Mutating an antibody Fv against a DUF1858 domain-containing protein

The target, a DUF1858 domain-containing protein from Azeevirinae: MAEARIIHTTAEELRAKREELLREHPKLADVDPTEFCCSGCVAHDVAEVYGFEALDAWEALQEIEFLLGGS

The starting antibody Fv: VH: QVQLQESGPGLVKPSETLSLTCTVSGGSMNIDYVYWGWIRQPPGKGLEWIGSIDASGTAYYNPSLKSRVTISVDTSKNQFSLKMNSMTAADTAVYYCARIYKLIKPTRPPRISLILRYWGQGTLVTVSS VL: QSALTQPPSVSGAPGQRVAISCTGSSAYINPRTSVHWYQQLPRTAPKLLIYGNDLRASGVPDRFSGSQSGTSASLVITGLQPEDEADYFCQSNDDRGRIVVFGTGTKVTVL

This is the structural model for those sequences.
């Protein structure tokens, strides 16, 4: 809690944003971060394969998953 | 859409301390592969990296400037800051903040890239008596 | 005593090819690092152009290409256009990903 920002959005709003991001970047649904050695490795793969706009979306998706309680 | 904006005084007297703040919007600062950096550019000259900081407060500095530079971060305000002591005319420059990505290609050995993808617009700091 | 050295200027007529070298030491240009390139238009912040030696950032035309070999990197602009007149900087890091180094910068002039 001390390291997380207080979020003023609802879980429903977060799920809607997640759906929007995955609609715009459908290949990100297939990225499993547990199959990589580190977060910087996942980020490199996304940026190399799909470009930096996809990495922006990936970053937002990770924040949403954290706020929704993980996994 | 991450955005960065520098703020602070445009004029500093010799020997005084420069203090700049960069405000970050459109994303979290607490991301493992992201660093927050300061870069400067004297008028008509090249780019010089000053230093970088991660969200936990670990900082790295250009060795030539390290003795007089401090970078700090306040994730609760979405801000990071630069303090540079003992300013001289040679420190007159446009100062940029940047969001730096540390990407790791898992080759043998690993390949590490520091990429300055997002930059603020820059702020001119003039050191004049 | 810059860690990465670029020619101060290069020029070409519209439609021509220009190349910008970025020469470093094995401390900064080696298989454990990558070279990135930035375009800086007058009175604007630098903008990422090429990353990871040879990958184009979003919206960058394919007439821009990058490469790396040994302790050197190169940015090539083919089909030179008037809007390509700008300053160009290469950039790398140390092997540990702690220190950022920029090239000395190259002014491209379109004749």
């Amino acid at each position: 809690m001390a390291e997380a920002r207080i979020i003023h959005t609802t879980a429903e709003e977060l799920r809607a944003k997640r759906e929007e991001l995955l609609r715009e970047h459908p290949k990100l649904a297939d990225v499993d971060p547990t199959e990589f050695c580190c977060s910087g490795c996942v980020a490199h793969d996304v940026a190399e394969v799909y470009g930096f706009e996809a990495l922006d979306a990936w970053e937002a998706l990770q924040e949403i998953e954290f706020l929704l309680g993980g996994s | 859409q991450v955005q960065l904006q520098e703020s602070g005084p445009g004029l500093v007297k010799p020997s005084e301390t420069l203090s700049l703040t960069c405000t970050v919007s459109g994303g979290s600062m607490n991301i493992d592969y992201v660093y927050w950096g300061w870069i400067r550019q004297p008028p008509g000259k090249g780019l010089e990296w000053i230093g970088s900081i991660d969200a936990s407060g670990t900082a790295y500095y250009n060795p030539s400037l390290k003795s007089r530079v401090t970078i700090s971060v306040d994730t609760s305000k979405n801000q990071f800051s630069l303090k540079m002591n003992s300013m001289t005319a040679a420190d007159t420059a446009v100062y940029y903040c940047a969001r730096i990505y540390k990407l790791i290609k898992p080759t043998r050995p690993p390949r590490i890239s520091l990429i300055l993808r997002y930059w603020g617009q820059g702020t001119l700091v003039t050191v004049s008596s | 005593q810059s860690a990465l050295t670029q020619p101060p200027s290069v020029s070409g007529a519209p439609g021509q090819r220009v190349a910008i070298s970025c020469t470093g030491s094995s401390a900064y240009i080696n298989p454990r690092t990558s070279v990135h390139w930035y375009q800086q238009l007058p009175r604007t912040a630098p903008k990422l152009l090429i990353y990871g030696n040879d990958l184009r950032a979003s919206g960058v035309p394919d007439r821009f290409s990058g490469s790396q070999s040994g302790t050197s990197a190169s940015l090539v602009i083919t089909g030179l256009q008037p809007e390509d007149e700008a300053d160009y900087f290469c950039q790398s890091n140390d092997d540990r990903g702690r220190i950022v180094v920029f090239g000395t910068g190259t002014k491209v002039t379109v004749l």

The site is mostly helical, running from loop residues C37 and C38 to E63. It combines nonpolar side chains (A43, A47, F52, L55) with H44 and several acids (E48, E53, D56, E59, E63). Antibody residues carry H: or L: for the heavy or light chain and are numbered sequentially along each; target residues have no prefix. Every structure and binding effect here is computed, not measured. Each mutant is built on, and compared with, the parent sequence, meaning the best design so far.

How does H:S28P/L:Y51W compare with the parent sequence in affinity? It is predicted to outperform it by a wide margin, and becomes the new parent. Framework residue L:Y51 lay against A47 and F52 and hydrogen-bonded to the A47 backbone. Tryptophan gives up that bond, but its broader ring also covers H44 and E48. In CDR-H1, proline settles against E63, which serine only grazed. Either mutation could account for the gain.

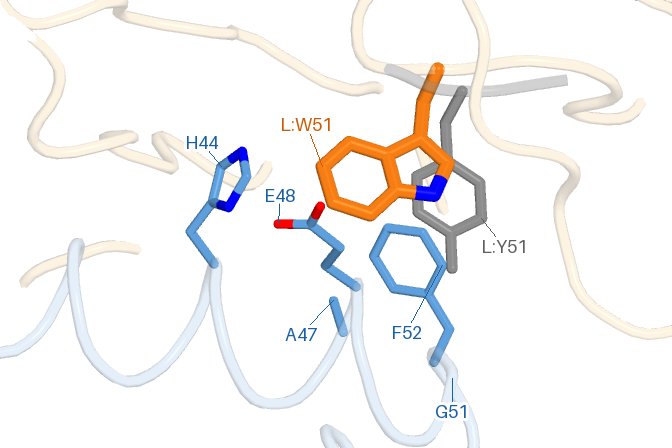
L:Y51W beside H44, A47, E48 and F52, with the old side chain in gray, the new one in orange and target residues in blue. These views use one predicted model apiece and draw its polar contacts as dashes; the description keeps to bonds found in a majority of the models.

What is the expected binding outcome of L:W51I? Binding is likely to be severely impaired, so the parent stays. Isoleucine keeps the contact with F52 but loses H44, A47 and E48. Since this mutation comes alone, it suggests that a nonpolar side chain is not enough here and that the broad ring matters.

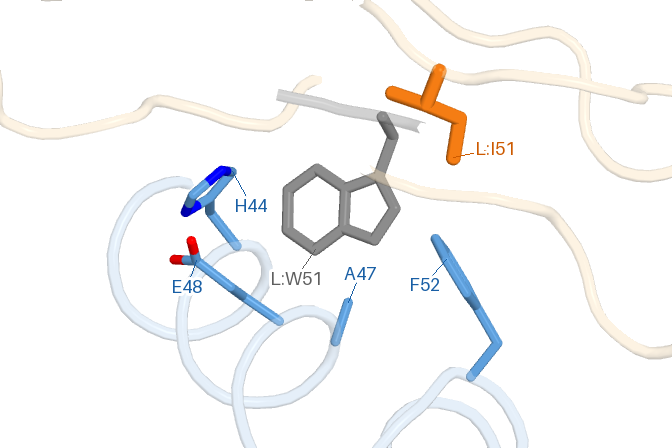
L:W51I with target residues H44, A47, E48 and F52.

If the parent sequence acquires H:I104V/L:W51Y/L:R96G, which way does binding move? Downward, the prediction says, and the mutant is dropped. Tyrosine regains its bond to the A47 backbone but leaves H44 and E48. In CDR-H3, valine keeps isoleucine's contacts with C38 and C41 and its backbone hydrogen bond to G40. L:96 has no lasting target contact either way. The smaller ring at L:51 is a plausible cause, though it is not isolated.

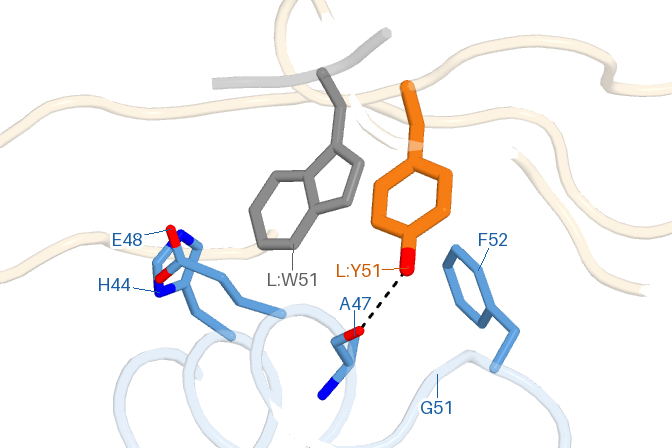
L:W51Y with target residues H44, A47, E48 and F52.

How does H:I115V/H:R117Y/L:R98E measure up? It is predicted to bind better, and all three mutations are carried forward. In CDR-H3, H:R117 rested on F52; tyrosine lies along both F52 and E53 and hydrogen-bonds to E53. H:V115 still meets F52, while L:98 makes no steady contact before or after. The salt bridge from H:K105 to E48 disappears. The tyrosine offers the most visible explanation, but the credit cannot be divided.

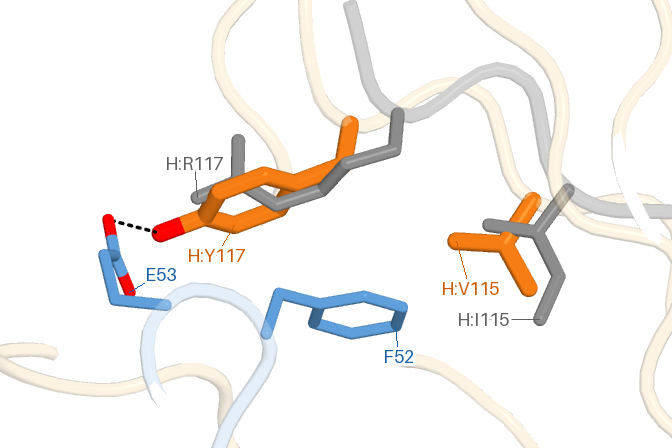
H:R117Y and H:I115V with target residues F52 and E53.

What binding outcome should be expected from H:I104L? It is likely comparable to the parent, which is retained. Like isoleucine, leucine touches C41 and bonds to G40 backbone to backbone. That bond needs no particular side-chain branching, which may be why the swap matters so little.

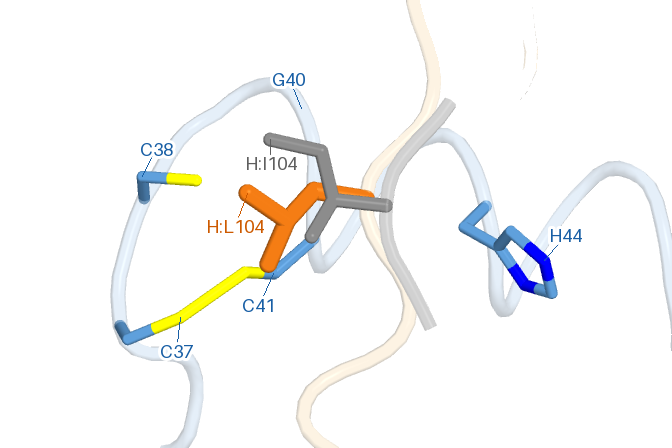
H:I104L near target residues C38, G40 and C41.

Where would H:G27V/H:L103H/L:S58N take binding? Sharply downward in the model, so none is kept. H:L103 in CDR-H3 spans A43, H44 and F52, whereas histidine reaches only H44. H:V27 merely brushes D56 and E59, and L:58 in CDR-L2 remains at the fringe near G51 and E53. Putting a polar ring in leucine's largely nonpolar niche is the likeliest cost.

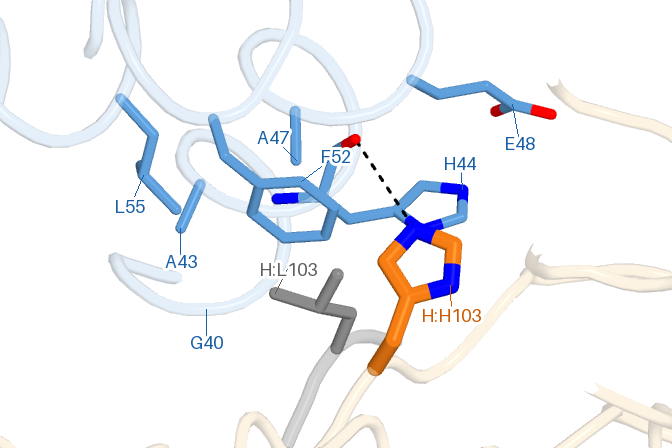
H:L103H among target residues A43, H44, A47 and F52.

How does H:K105L/H:V115M/L:S58L compare with the parent sequence? Its predicted affinity falls short, and it is set aside. H:L105 rests on H44 as lysine did, H:M115 on F52 as valine did, and L:L58 stays peripheral. H:Y117 loses its packing against E53, while H:I104 gains C38. These small shifts do not clearly explain the decline.

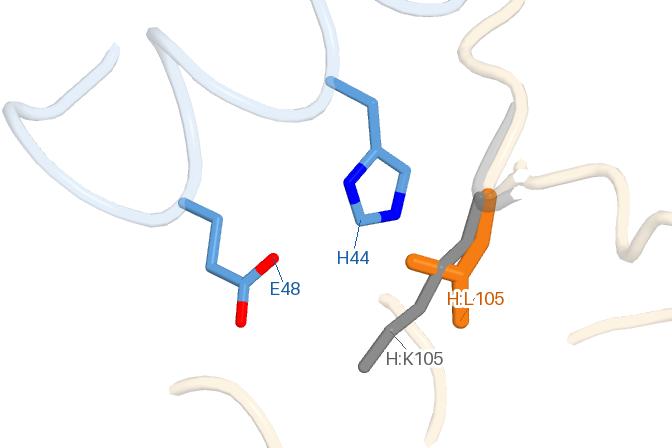
H:K105L with target residues H44 and E48.

What is the outlook for H:I104E/L:W51Y? Binding is expected to be much weaker, and the parent stands. Glutamate keeps the backbone bond to G40 but trades contact with C41 for G40, and it brings a negative charge to an acidic target. Tyrosine bonds to the A47 backbone, yet its ring sits only against F52. Both mutations may contribute.

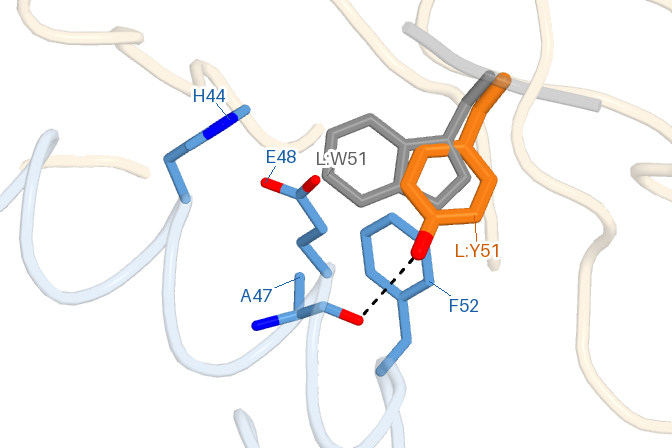
L:W51Y alongside H44, A47, E48 and F52 of the target.

Suppose the parent acquires H:L103N/H:I104S/H:K105N; which way does binding go? Most likely steeply down, and the mutant is discarded. The original stretch of CDR-H3 covers C41, A43, H44 and F52. The mutant cannot be placed reliably on the target, so its contacts are unknown. Short polar side chains presumably cannot supply the nonpolar surface that seats this loop.

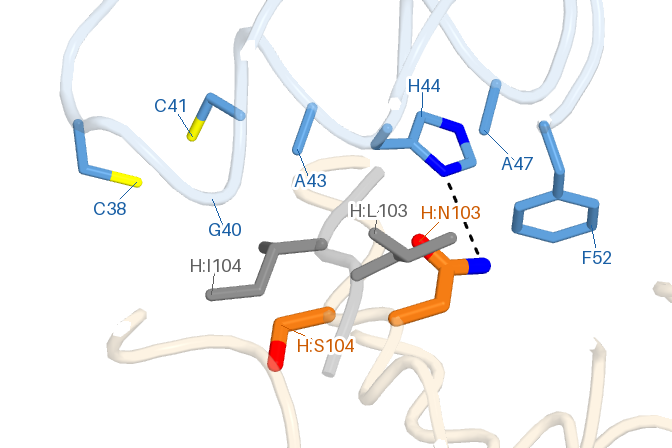
H:L103N and H:I104S with target residues G40, C41, A43, H44 and F52.

How does H:Y33R/H:L103M/L:W51F fare in affinity? It is predicted to fall far short, leaving the parent in place. In the parent, H:Y33 of CDR-H1 touches S39, A43 and L55 and hydrogen-bonds to E59, while H:L103 and L:W51 both meet H44 and F52. The mutant's modelled position is too uncertain to read contacts from. With three interface residues changed at once, none can be singled out.

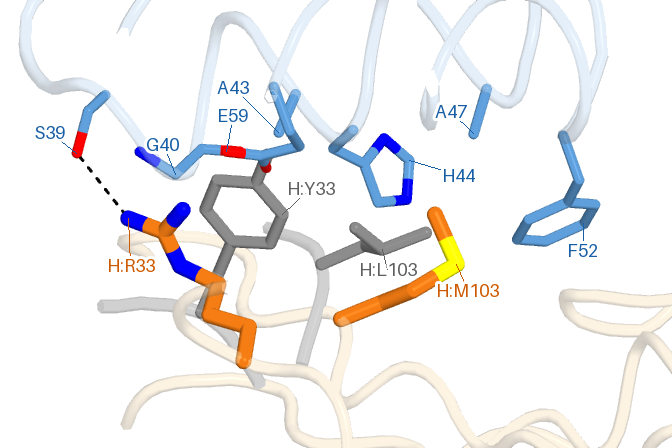
H:Y33R and H:L103M with target residues S39, A43, H44, F52 and E59.

What should H:G27A/H:K105S/H:P106A do to binding? Probably little: the computed result is about level, so the parent stays. Serine touches H44 as lysine did, H:A106 loses only proline's faint contact with C37, and H:27 still has no steady partner. Lysine's length and charge appear dispensable in this setting.

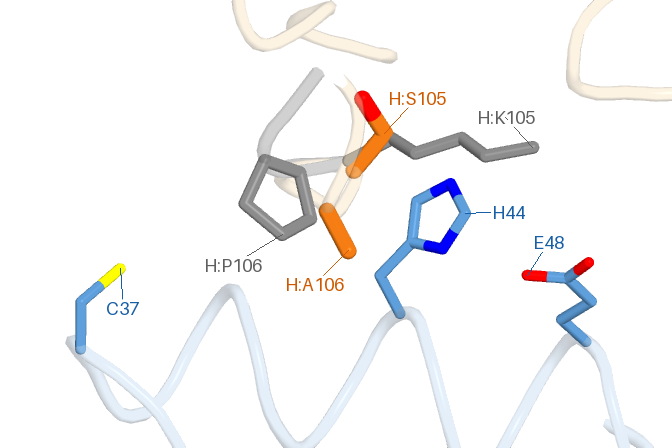
H:K105S and H:P106A with target residues C37, H44 and E48.

If H:Y101W is introduced, which direction does binding take? It most likely stays flat, and the mutation is not adopted. This CDR-H3 tyrosine lies on F52 and L55 and hydrogen-bonds to D56. Tryptophan keeps the nonpolar contacts, spreads over D56 and E59, and bonds to E59 instead. However, H:R99 loses its salt bridge to D56, and H:Y33 its contact with L55. Gains and losses seem to cancel.

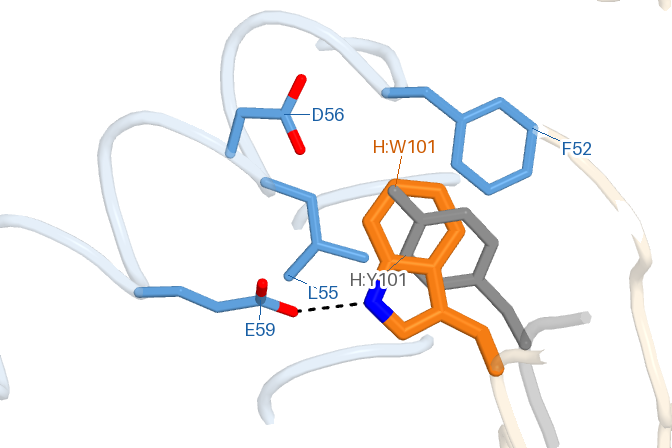
H:Y101W with target residues F52, L55, D56 and E59.

How does H:Y33K/H:L103E/H:I104V compare with the parent? It is predicted to bind far more weakly and is rejected. Lysine forms a salt bridge with E59 and keeps A43, but leaves S39 and L55. Glutamate hydrogen-bonds to H44 while giving up A43 and F52. Valine only skims G40, without the backbone bond, and the antibody shifts on the target. The new polar bonds apparently cannot repay the lost packing.

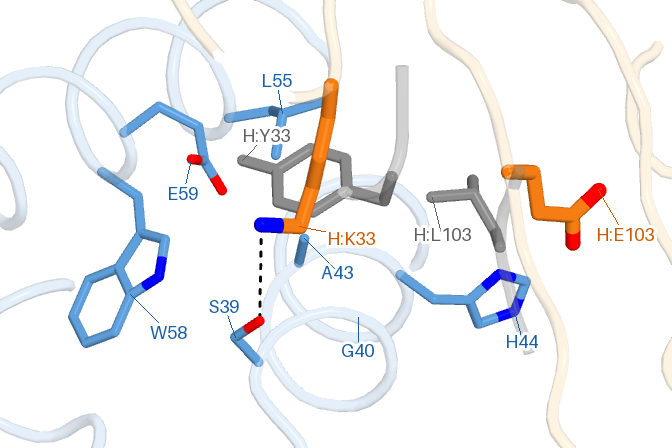
H:Y33K and H:L103E with target residues S39, A43, H44, L55 and E59.

What is the expected outcome of H:Y33I? Binding is likely improved, and this mutant becomes the parent. Isoleucine gives up tyrosine's contact with S39 and its hydrogen bond to E59, but fits against A43, L55 and E59. H:I104 also gains contact with C38 and G40. The mutation comes alone, so the gain is its own; a compact nonpolar side chain may let the neighboring loop sit closer.

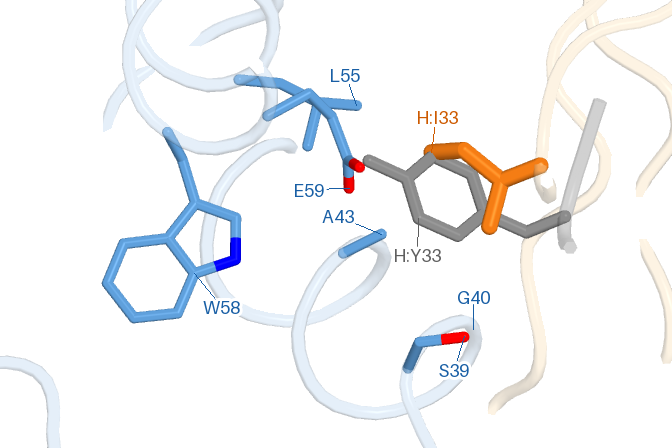
H:Y33I with target residues S39, A43, L55 and E59.

Which way would H:P28S/H:I104P/L:W51Y move binding? Far downward, by prediction, so the parent is unchanged. Proline at H:104 has no backbone NH to donate, and the bond to G40 vanishes along with the contacts to C38 and C41. L:Y51 bonds to the backbones of A47 and E48, but its ring covers only F52. H:S28 loses a slight touch on E63. The first two changes look costliest, though neither is isolated.

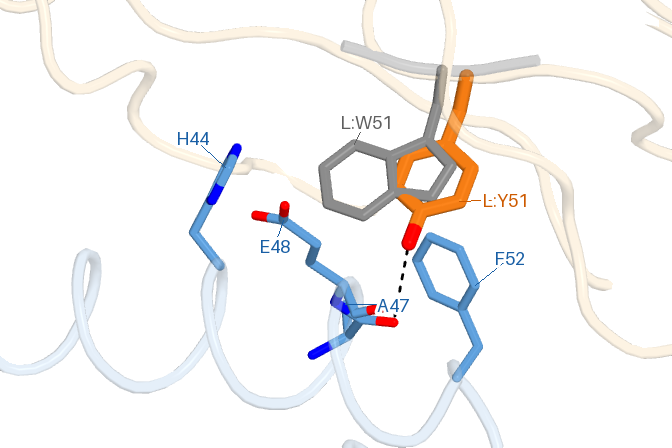
L:W51Y next to target residues H44, A47, E48 and F52.

How does H:R99K/H:Y101F/H:L103D compare in affinity? It is predicted to trail the parent badly and is not kept. In CDR-H3, lysine preserves arginine's salt bridge with D56. Phenylalanine keeps F52 and L55 and adds A43, but lacks the hydroxyl that bonded to D56. Aspartate bonds to H44 yet abandons A43 and F52, and H:I104 loses its backbone bond to G40. A charge in leucine's niche is again a likely culprit.

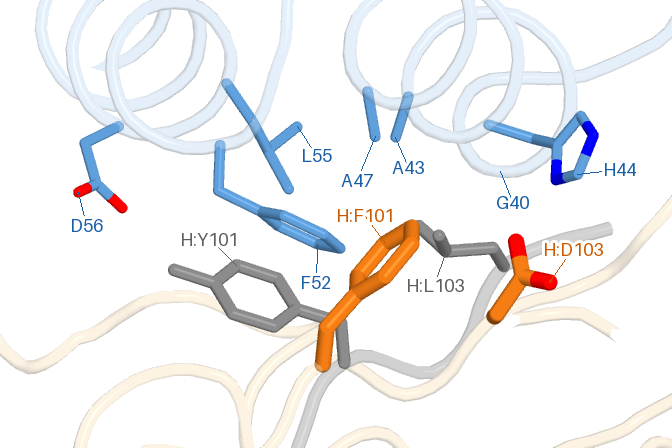
H:Y101F and H:L103D with target residues A43, H44, F52, L55 and D56.

The best design carries H:S28P/H:Y33I/H:I115V/H:R117Y and L:Y51W/L:R98E. It is predicted to bind far better than the starting Fv, with a confidently modelled interface.

Its sequence is: VH: QVQLQESGPGLVKPSETLSLTCTVSGGPMNIDIVYWGWIRQPPGKGLEWIGSIDASGTAYYNPSLKSRVTISVDTSKNQFSLKMNSMTAADTAVYYCARIYKLIKPTRPPRISLVLYYWGQGTLVTVSS VL: QSALTQPPSVSGAPGQRVAISCTGSSAYINPRTSVHWYQQLPRTAPKLLIWGNDLRASGVPDRFSGSQSGTSASLVITGLQPEDEADYFCQSNDDRGEIVVFGTGTKVTVL

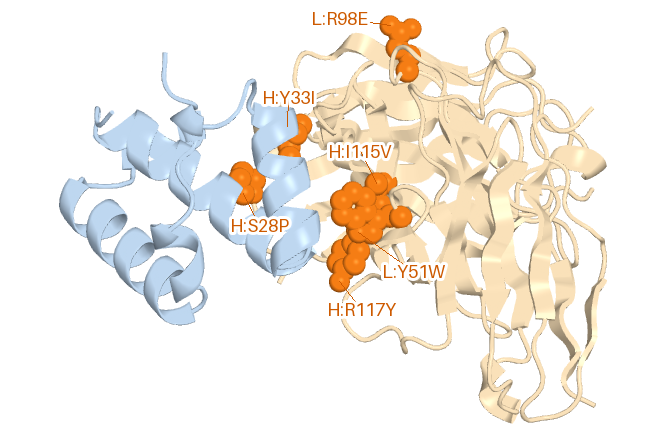
The final complex, with the target in pale blue, the antibody in pale orange and side chains that differ from the start as orange spheres.

The predictions favor a binder that covers the surface around A43, H44, A47, F52 and L55 with well-fitted nonpolar side chains. That means tryptophan at L:51, isoleucine at H:33 and leucine at H:103, where every replacement fared far worse, though always alongside other mutations. H:104 suits isoleucine or leucine, with its backbone bonded to G40. H:V115 and L:L48 add to the cover over F52.

Toward the acidic edge, the predictions favor aromatic residues that both pack and hydrogen-bond: tyrosine or tryptophan at H:101, H:Y117 facing E53 and H:Y118 facing D56, with H:R99 supplying a salt bridge to D56. H:27, H:105 and H:106 accept the small residues tried together there. The changes to avoid are shrinking L:51, placing charged or polar residues at H:103 or H:104, putting proline at H:104, and putting a positive charge at H:33. Most of these warnings rest on combined mutants, but they agree that new polar bonds are not expected to make up for lost packing at the center of this site.